# Side-chain swaps in a minibinder against a Saprospiraceae porin family protein

The target is a porin family protein from a Saprospiraceae bacterium.

Target sequence: MKRFFQLLVLLAFVSVSASAQGNLFVGGQLSFSSNDSENSFTVSPNLGYRINEHMVLVGAVGFTSGTTDKDLISETKTSGFGLGAELRYGWMSGDNVFWFLAPGVNFGSSKVTISDVDSKSTNFGIALRPGISYQMSDRWSVTSHFGSLAYDSVKPKDGDAVNTFGLNLDLDNIDFGLSFHF

Starting minibinder: GVLVAEKVGNGILYLYEDKDKKKVYYVPNPPFSPLGNYPVPEVEVLDYKVEEDEDYIYLDADVEYKSGLSSKEADYLIIYDKKEKKIETYKQ

The predicted pose of the binder on its target:
Amino acid sequence: MKRFFQLLVLLAFVSVSASAQGNLFVGGQLSFSSNDSENSFTVSPNLGYRINEHMVLVGAVGFTSGTTDKDLISETKTSGFGLGAELRYGWMSGDNVFWFLAPGVNFGSSKVTISDVDSKSTNFGIALRPGISYQMSDRWSVTSHFGSLAYDSVKPKDGDAVNTFGLNLDLDNIDFGLSFHF
Amino acid sequence: GVLVAEKVGNGILYLYEDKDKKKVYYVPNPPFSPLGNYPVPEVEVLDYKVEEDEDYIYLDADVEYKSGLSSKEADYLIIYDKKEKKIETYKQ
Repeated sequence: MKRFFQLLVLLAFVSVSASAQGNLFVGGQLSFSSNDSENSFTVSPNLGYRINEHMVLVGAVGFTSGTTDKDLISETKTSGFGLGAELRYGWMSGDNVFWFLAPGVNFGSSKVTISDVDSKSTNFGIALRPGISYQMSDRWSVTSHFGSLAYDSVKPKDGDAVNTFGLNLDLDNIDFGLSFHF
Repeated sequence: GVLVAEKVGNGILYLYEDKDKKKVYYVPNPPFSPLGNYPVPEVEVLDYKVEEDEDYIYLDADVEYKSGLSSKEADYLIIYDKKEKKIETYKQ
């Protein structure tokens, strides 16, 4: 709790300093799922800085936690933490739409637990993600990414790394984020 | 309920019993990134045998790990000591 509060204060201070130039935004994604069999929660705040008309640098952290008890299988608990950064390189289309291609990197740690047995792993990835931002007003924008070309490495604590390289254009993997511009 | 659970690869292999039927399941540990969805390798339990005596449960499981165009098979023997509540796992 104290460290989370300290992070929020730091982000607020950086936001105030950078807002004098009009290039800073904060945003993120927040998701919840709750029904009779499962509860899940994901929050991924980010901070972005427009370097120039073509380039935006974005850093993000994220946390996820969930449980499921579907099909009378023992309760499965999952959790994860990650951080990442991307450079959005793009062009405006009209006044309000920014199309971009974003190379980025990510690191994470995740855990699944069943009956007090843990499986822990770390992950690292490099991805190129196309996306779009829509400026709804002077202060608010929505951003979405459509697919990825990615190299990913997942290393279980007690096992060998599994490396993958691939292109993902699955529409089920479209993301959305909301941003506030200073 | 769950009779036996053990870490296998990037996930947990477990033996579940409901109404005197025993089944083996695998649950992967999904990786996480704040930048987007992360691919999870496919895992399939190809075959399993479960034996139980007064003191032990024996689980012999053959699993296949698939990732993109590659796949890898592994065979595990998991022995659960019901009295000591200890698990030993052997990769065969």

Every structure here is a computer model, and every effect on binding is predicted from those models rather than measured.

## 1. G9→E and Y38→P

Introduce G9→E and Y38→P and you get no real shift in predicted binding. Binder E9 lands near the like-charged target D160. Proline at 38 still touches target D152 but gives up the tyrosine's contact with N123 and its hydrogen bond to the F124 backbone. Those look dispensable, unless the swaps offset each other. The starting sequence remains the working design.

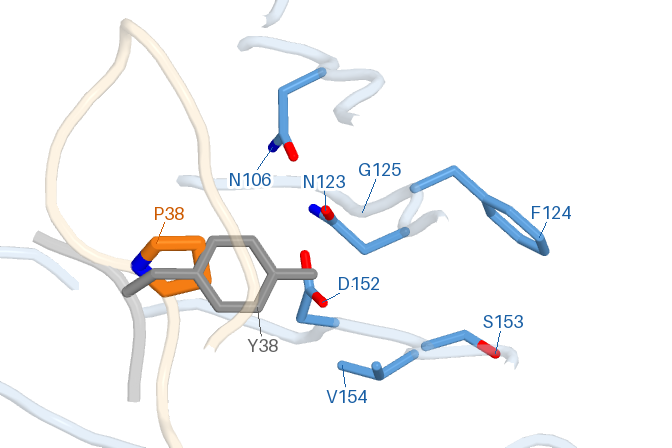
Y38→P near target N123, F124 and D152, with the old side chain gray, the new one orange and target residues blue. In every panel, a dashed line is a polar contact in that particular model; the text goes by what most predictions agree on, which may be fewer bonds.

## 2. S33→P and P34→G

With S33→P and P34→G, the modelled interface is far worse than the working design's. Binder P34 sits against target A60, V61, G82 and L83, whereas glycine only grazes this area, and P33 loosens the contact with target N106. The whole binder shifts. Losing a rigid ring that fills a shallow patch is a plausible cause, though both swaps alter the loop's backbone preferences.

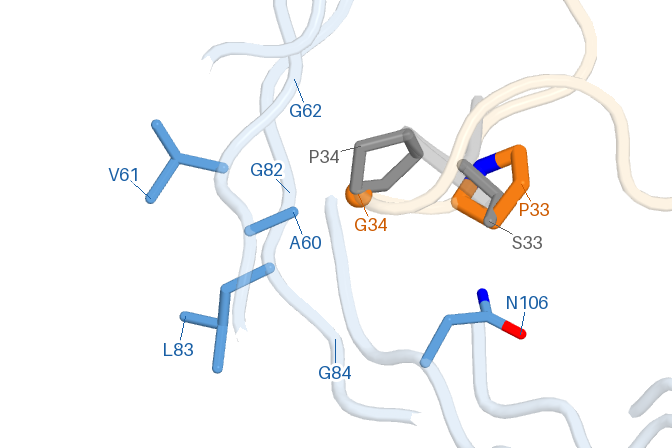
S33→P and P34→G beside target A60, V61, G82, L83 and N106.

## 3. Y16→R and N29→K

Grafting Y16→R and N29→K onto the working design loosens its predicted grip. Binder R16 trades a hydrogen bond to the target L72 backbone for salt bridges with D69 and D71. In the binder's loop, N29 hydrogen-bonds to the target backbone at S110, K111, V112 and S119, while lysine keeps only a bond to S119. A short amide can both donate and accept hydrogen bonds, which probably suits this site better.

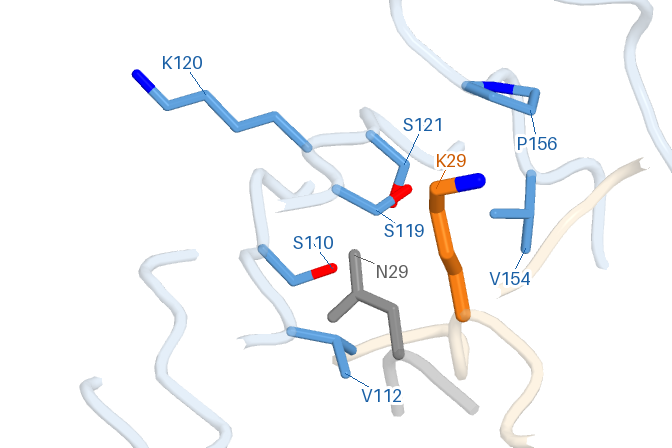
N29→K among target S110, V112, S119 and S121.

## 4. N29→S and P34→N

For N29→S with P34→N, the predicted consequence for complex formation is a large loss. The mutant has no reliable placement on the target, so its contacts can't be read. Serine may be too short for binder N29's hydrogen-bond network, and asparagine is a polar substitute for P34's ring. Either could be responsible.

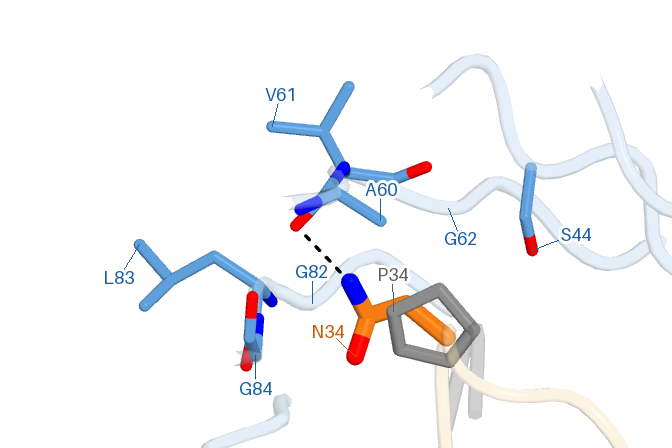
P34→N with target A60, V61, G82 and L83.

## 5. G11→F and F32→L

Make G11→F and F32→L and predicted binding drops sharply, again without a trustworthy docked arrangement. In the working design, binder G11 makes a backbone hydrogen bond to target S119, and F32 lies across target T42, G62, F63, T64, G80, F81 and G82. Crowding at 11 and poorer coverage at 32 are both possible.

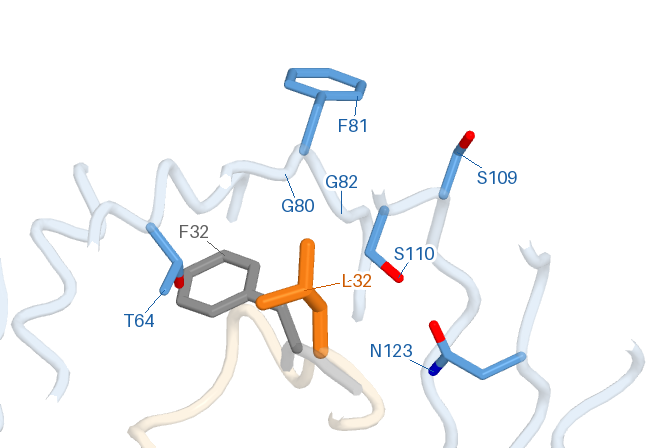
F32→L with target T64, G80, F81 and G82.

## 6. L35→F and Y38→P

The mutant carrying L35→F and Y38→P is predicted to bind better than the working design. Binder F35 keeps its backbone hydrogen bond to target R129 and extends beyond G84 and A85 to V58, A60 and E86. Next to the new proline, binder P39 picks up target T164 and F165. The broader coverage may help, but neither swap is tested alone. Both are carried forward.

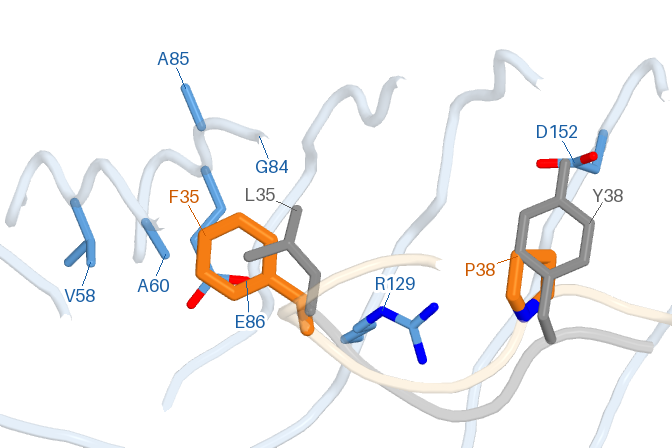
L35→F and Y38→P with target V58, A60, E86, R129 and D152.

## 7. V2→I and V40→K

Adding V2→I and V40→K improves the modelled grip. Binder position 2, on the first strand, only skims the target with either side chain. Loop position 40 goes from brushing target T164 to forming a salt bridge with E38, so charge pairing is the likelier explanation. This mutant becomes the working design.

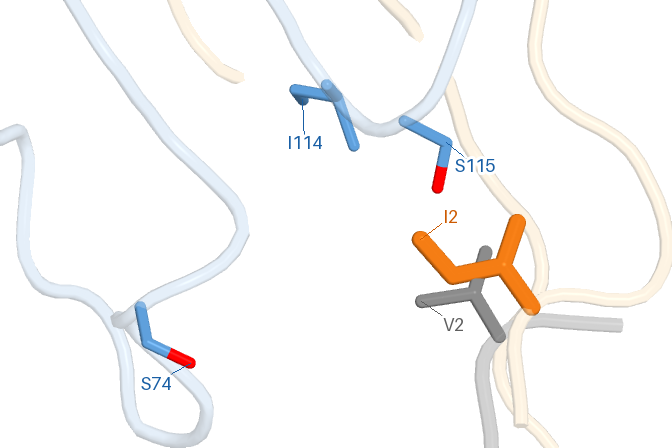
V2→I near target S74, I114 and S115.

## 8. P30→G and P31→R

P30→G with P31→R makes essentially no difference to predicted complex formation. Binder G30 loses the contact with target T78 and hydrogen-bonds to S121 instead of S110. The backbone of R31 takes over the S110 bond, while its side chain still lies against target N123 and V154. The loop seems able to compensate, but the working design stays as it is.

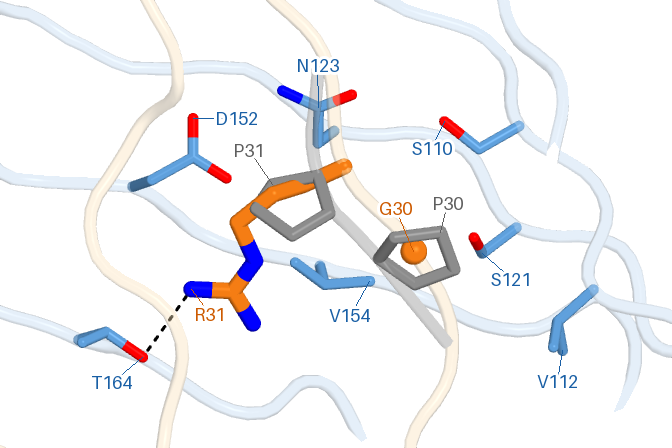
P30→G and P31→R near target S110, S121, N123 and V154.

## 9. Y25→F and F32→K

Put in Y25→F and F32→K and you get a decline in predicted binding. Binder strand residue 25 loses its hydroxyl and with it a hydrogen bond to target D71. K32 reaches target E38 for a salt bridge but leaves T42, G62, F63, F81 and G82. Glycines expose a flat stretch of sheet, which an aromatic ring probably covers better than a flexible, charged chain.

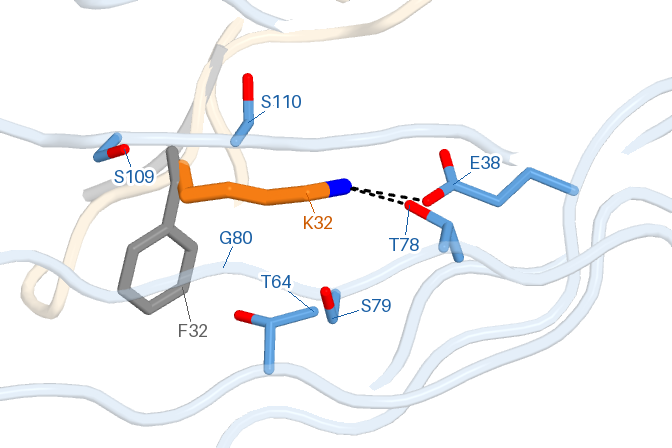
F32→K near target E38, T64, G80 and S110.

## 10. N10→K and F32→W

With N10→K and F32→W, the predicted fit is far worse than the working design's. Binder K10 loses a hydrogen bond to the target V154 backbone. W32 keeps the phenylalanine's contacts and adds a hydrogen bond to target T64, yet binder P34 comes away from target A60 and V61. The larger ring may displace the loop, although the contacts don't readily explain so large a drop.

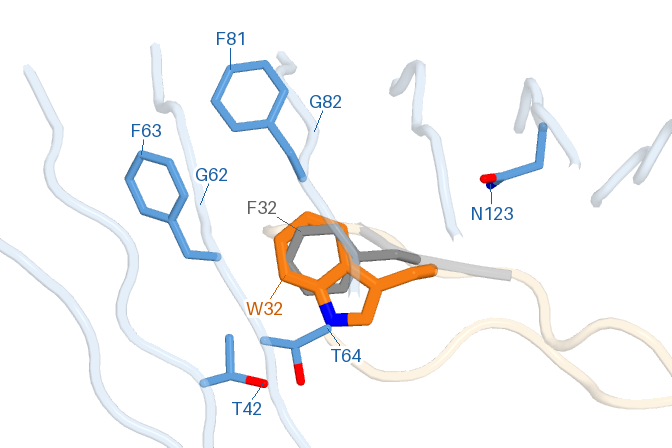
F32→W against target T42, G62, F63, T64 and G82.

## 11. K23→R and F35→K

Grafting on K23→R and F35→K leaves the predicted grip about the same. Binder residue 23 makes no lasting target contact either way. K35 keeps the backbone bond to target R129 and gains a salt bridge with E86, but leaves V58 and A60 and sits near the positive R88 and R129. Gains and costs may cancel, and neither swap is kept.

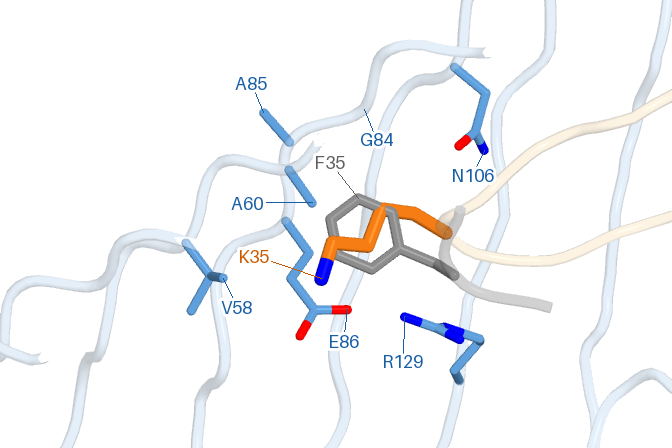
F35→K near target G84, A85, E86 and R129.

## 12. P39→M and P41→T

The expected effect of P39→M and P41→T on complex formation is a loss. Binder P39 touches target A150, Y151, D152, T164 and F165, while methionine meets only A150 and G166. T41 lets go of target V162. The prolines probably help hold this stretch of loop against the sheet.

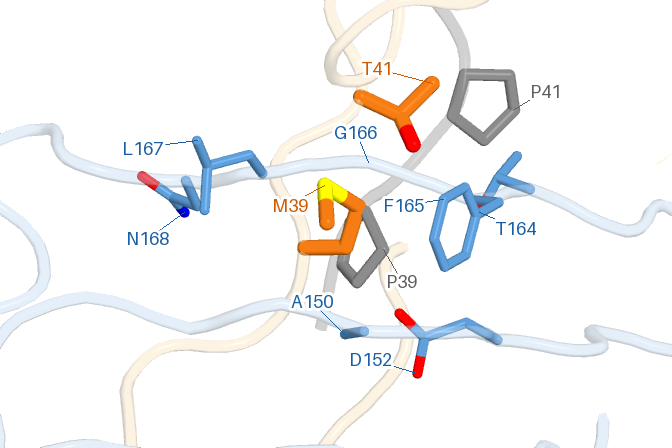
P39→M and P41→T near target A150, D152, T164, F165 and G166.

## 13. A5→P and F32→L

Introduce A5→P and F32→L and modelled binding weakens. Binder P5 makes closer contact with target V117, though proline can disturb a strand. L32 keeps its backbone bond to target N123 but loses T42, G62, F63 and G82, much as lysine does. Hydrophobicity alone seems insufficient here, and the phenyl ring's shape probably matters.

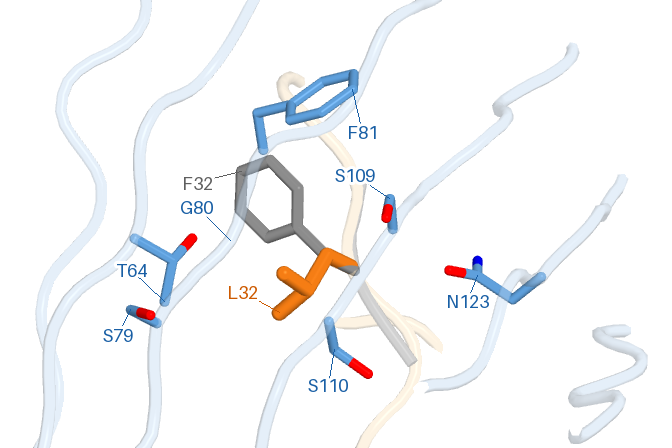
F32→L near target T64, G80, F81, S110 and N123.

## 14. N10→F and S33→K

The N10→F and S33→K mutant is predicted to bind less well than the working design. Binder F10 rests on target V154, P156 and V162 but, like lysine, loses the backbone hydrogen bond to V154. Binder K33 gains a salt bridge with target D152, while P34 and P39 shed contacts. The new ion pair may come at the expense of the loop's seating.

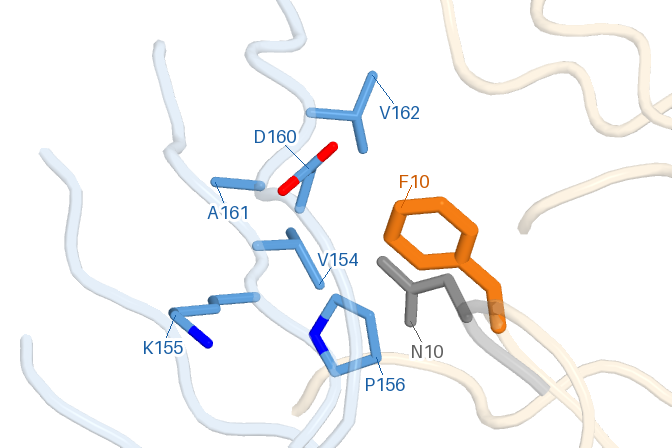
N10→F near target V154, P156 and V162.

## 15. F35→L and K91→N

Applying F35→L and K91→N leaves the computed grip essentially unchanged. Binder L35 gives up target V58 and A60 but keeps G84, A85, E86 and the backbone bond to R129. N91, on the last strand, loses a salt bridge with target D160. Neither the ring nor that bridge looks essential, which cautions against crediting F35 alone for mutant 6. The working design stands.

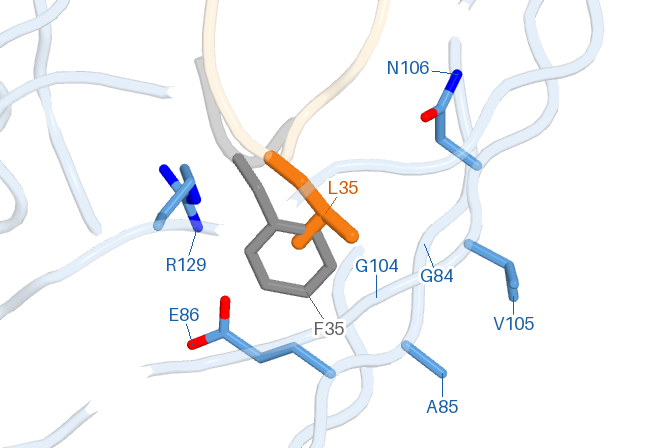
F35→L near target G84, A85, E86, G104 and R129.

## 16. I12→A and P38→Y

For I12→A with P38→Y, the predicted result is a large loss in complex formation. Binder strand residue I12 nestles among target V112, I114, V117 and S119, and alanine reaches only I114. Y38 hydrogen-bonds to target N106, while binder P39 loses A150 and D152. Since the starting design accommodates Y38, the emptied hydrophobic site is the stronger suspect.

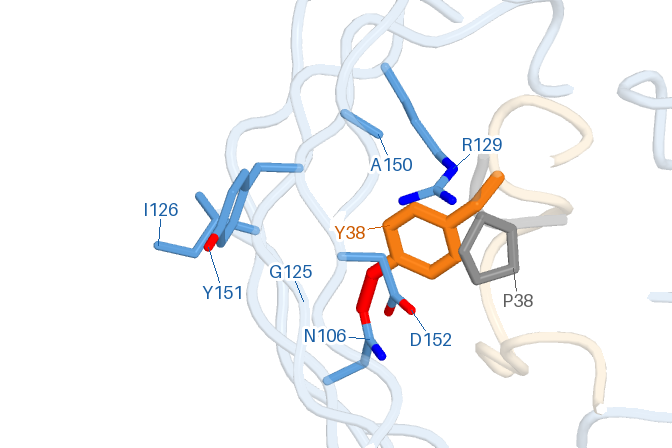
P38→Y near target N106, G125, A150 and D152.

## 17. P31→I and P34→G

Bring in P31→I and P34→G and you get a steep fall in predicted binding. Binder I31 keeps target N123 and V154 and adds D152. G34 retains a backbone bond to target S44 but loses A60, V61, G82 and L83. Together with mutants 2 and 4, this points to P34 as an anchor, though it is never swapped alone.

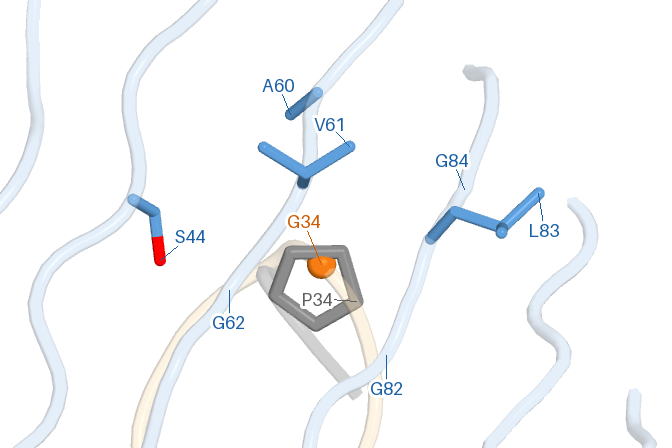
P34→G near target S44, A60, V61, G82 and L83.

## 18. F35→V and K72→Y

With F35→V and K72→Y, the modelled interface is better than the working design's. Binder V35 touches target G84, A85 and N106 and keeps the backbone bond to R129. On a binder strand, Y72 rests against target V162, where the lysine has no stable contact. Binder N29 also regains backbone bonds to target K111 and V112. Added hydrophobic contact and a better-seated loop could both contribute, and both swaps are kept.

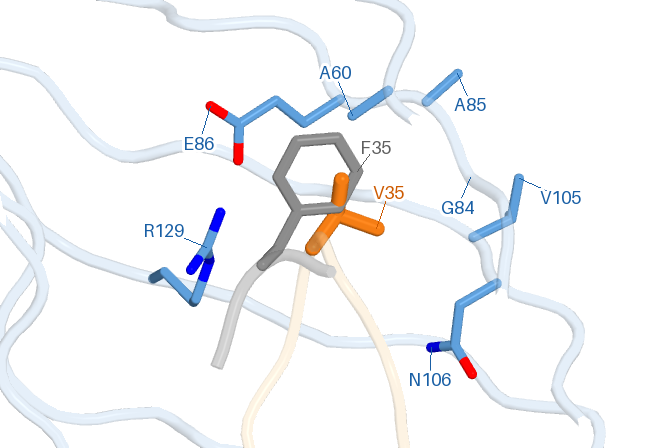
F35→V near target G84, A85, N106 and R129.

## What this target wants from a binder

Mutant 18 is the best design overall. It carries V2→I, L35→V, Y38→P, V40→K and K72→Y, has a confidently modelled interface, and is predicted to bind far better than the starting sequence.

Final minibinder: GILVAEKVGNGILYLYEDKDKKKVYYVPNPPFSPVGNPPKPEVEVLDYKVEEDEDYIYLDADVEYKSGLSSYEADYLIIYDKKEKKIETYKQ

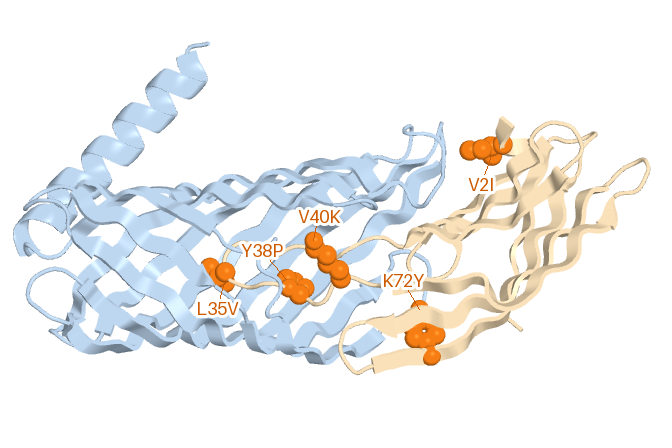
The final complex, with the target pale blue, the binder pale orange and side chains that differ from the start as orange spheres.

The predictions favor a binder loop lying closely along the target's sheet, supported by a hydrophobic strand contact. Because the swaps come in pairs, each position's role is an inference. Binder 29 wants asparagine for the backbone around target S110 to V112. Binder 32 wants phenylalanine over the flat patch at target G62 and G82, and 34 wants proline against target A60, V61 and L83. Binder 12 appears to need a sizeable hydrophobic side chain, such as isoleucine, among target V112, I114 and V117. N10 and P39 also look worth keeping.

There is more freedom at binder 30, 31 and 35, and every residue tried at 35 keeps its backbone bond to target R129. The favored additions lie around the edges: proline at 38, lysine at 40 facing target E38, and tyrosine at 72 against target V162.

The models argue against resizing F32, replacing P34 or trimming I12. They also argue against trading close fit for charge, since the mutants with new salt bridges at binder 16, 32 or 33 all lose contacts in the central loop and are all predicted to bind worse.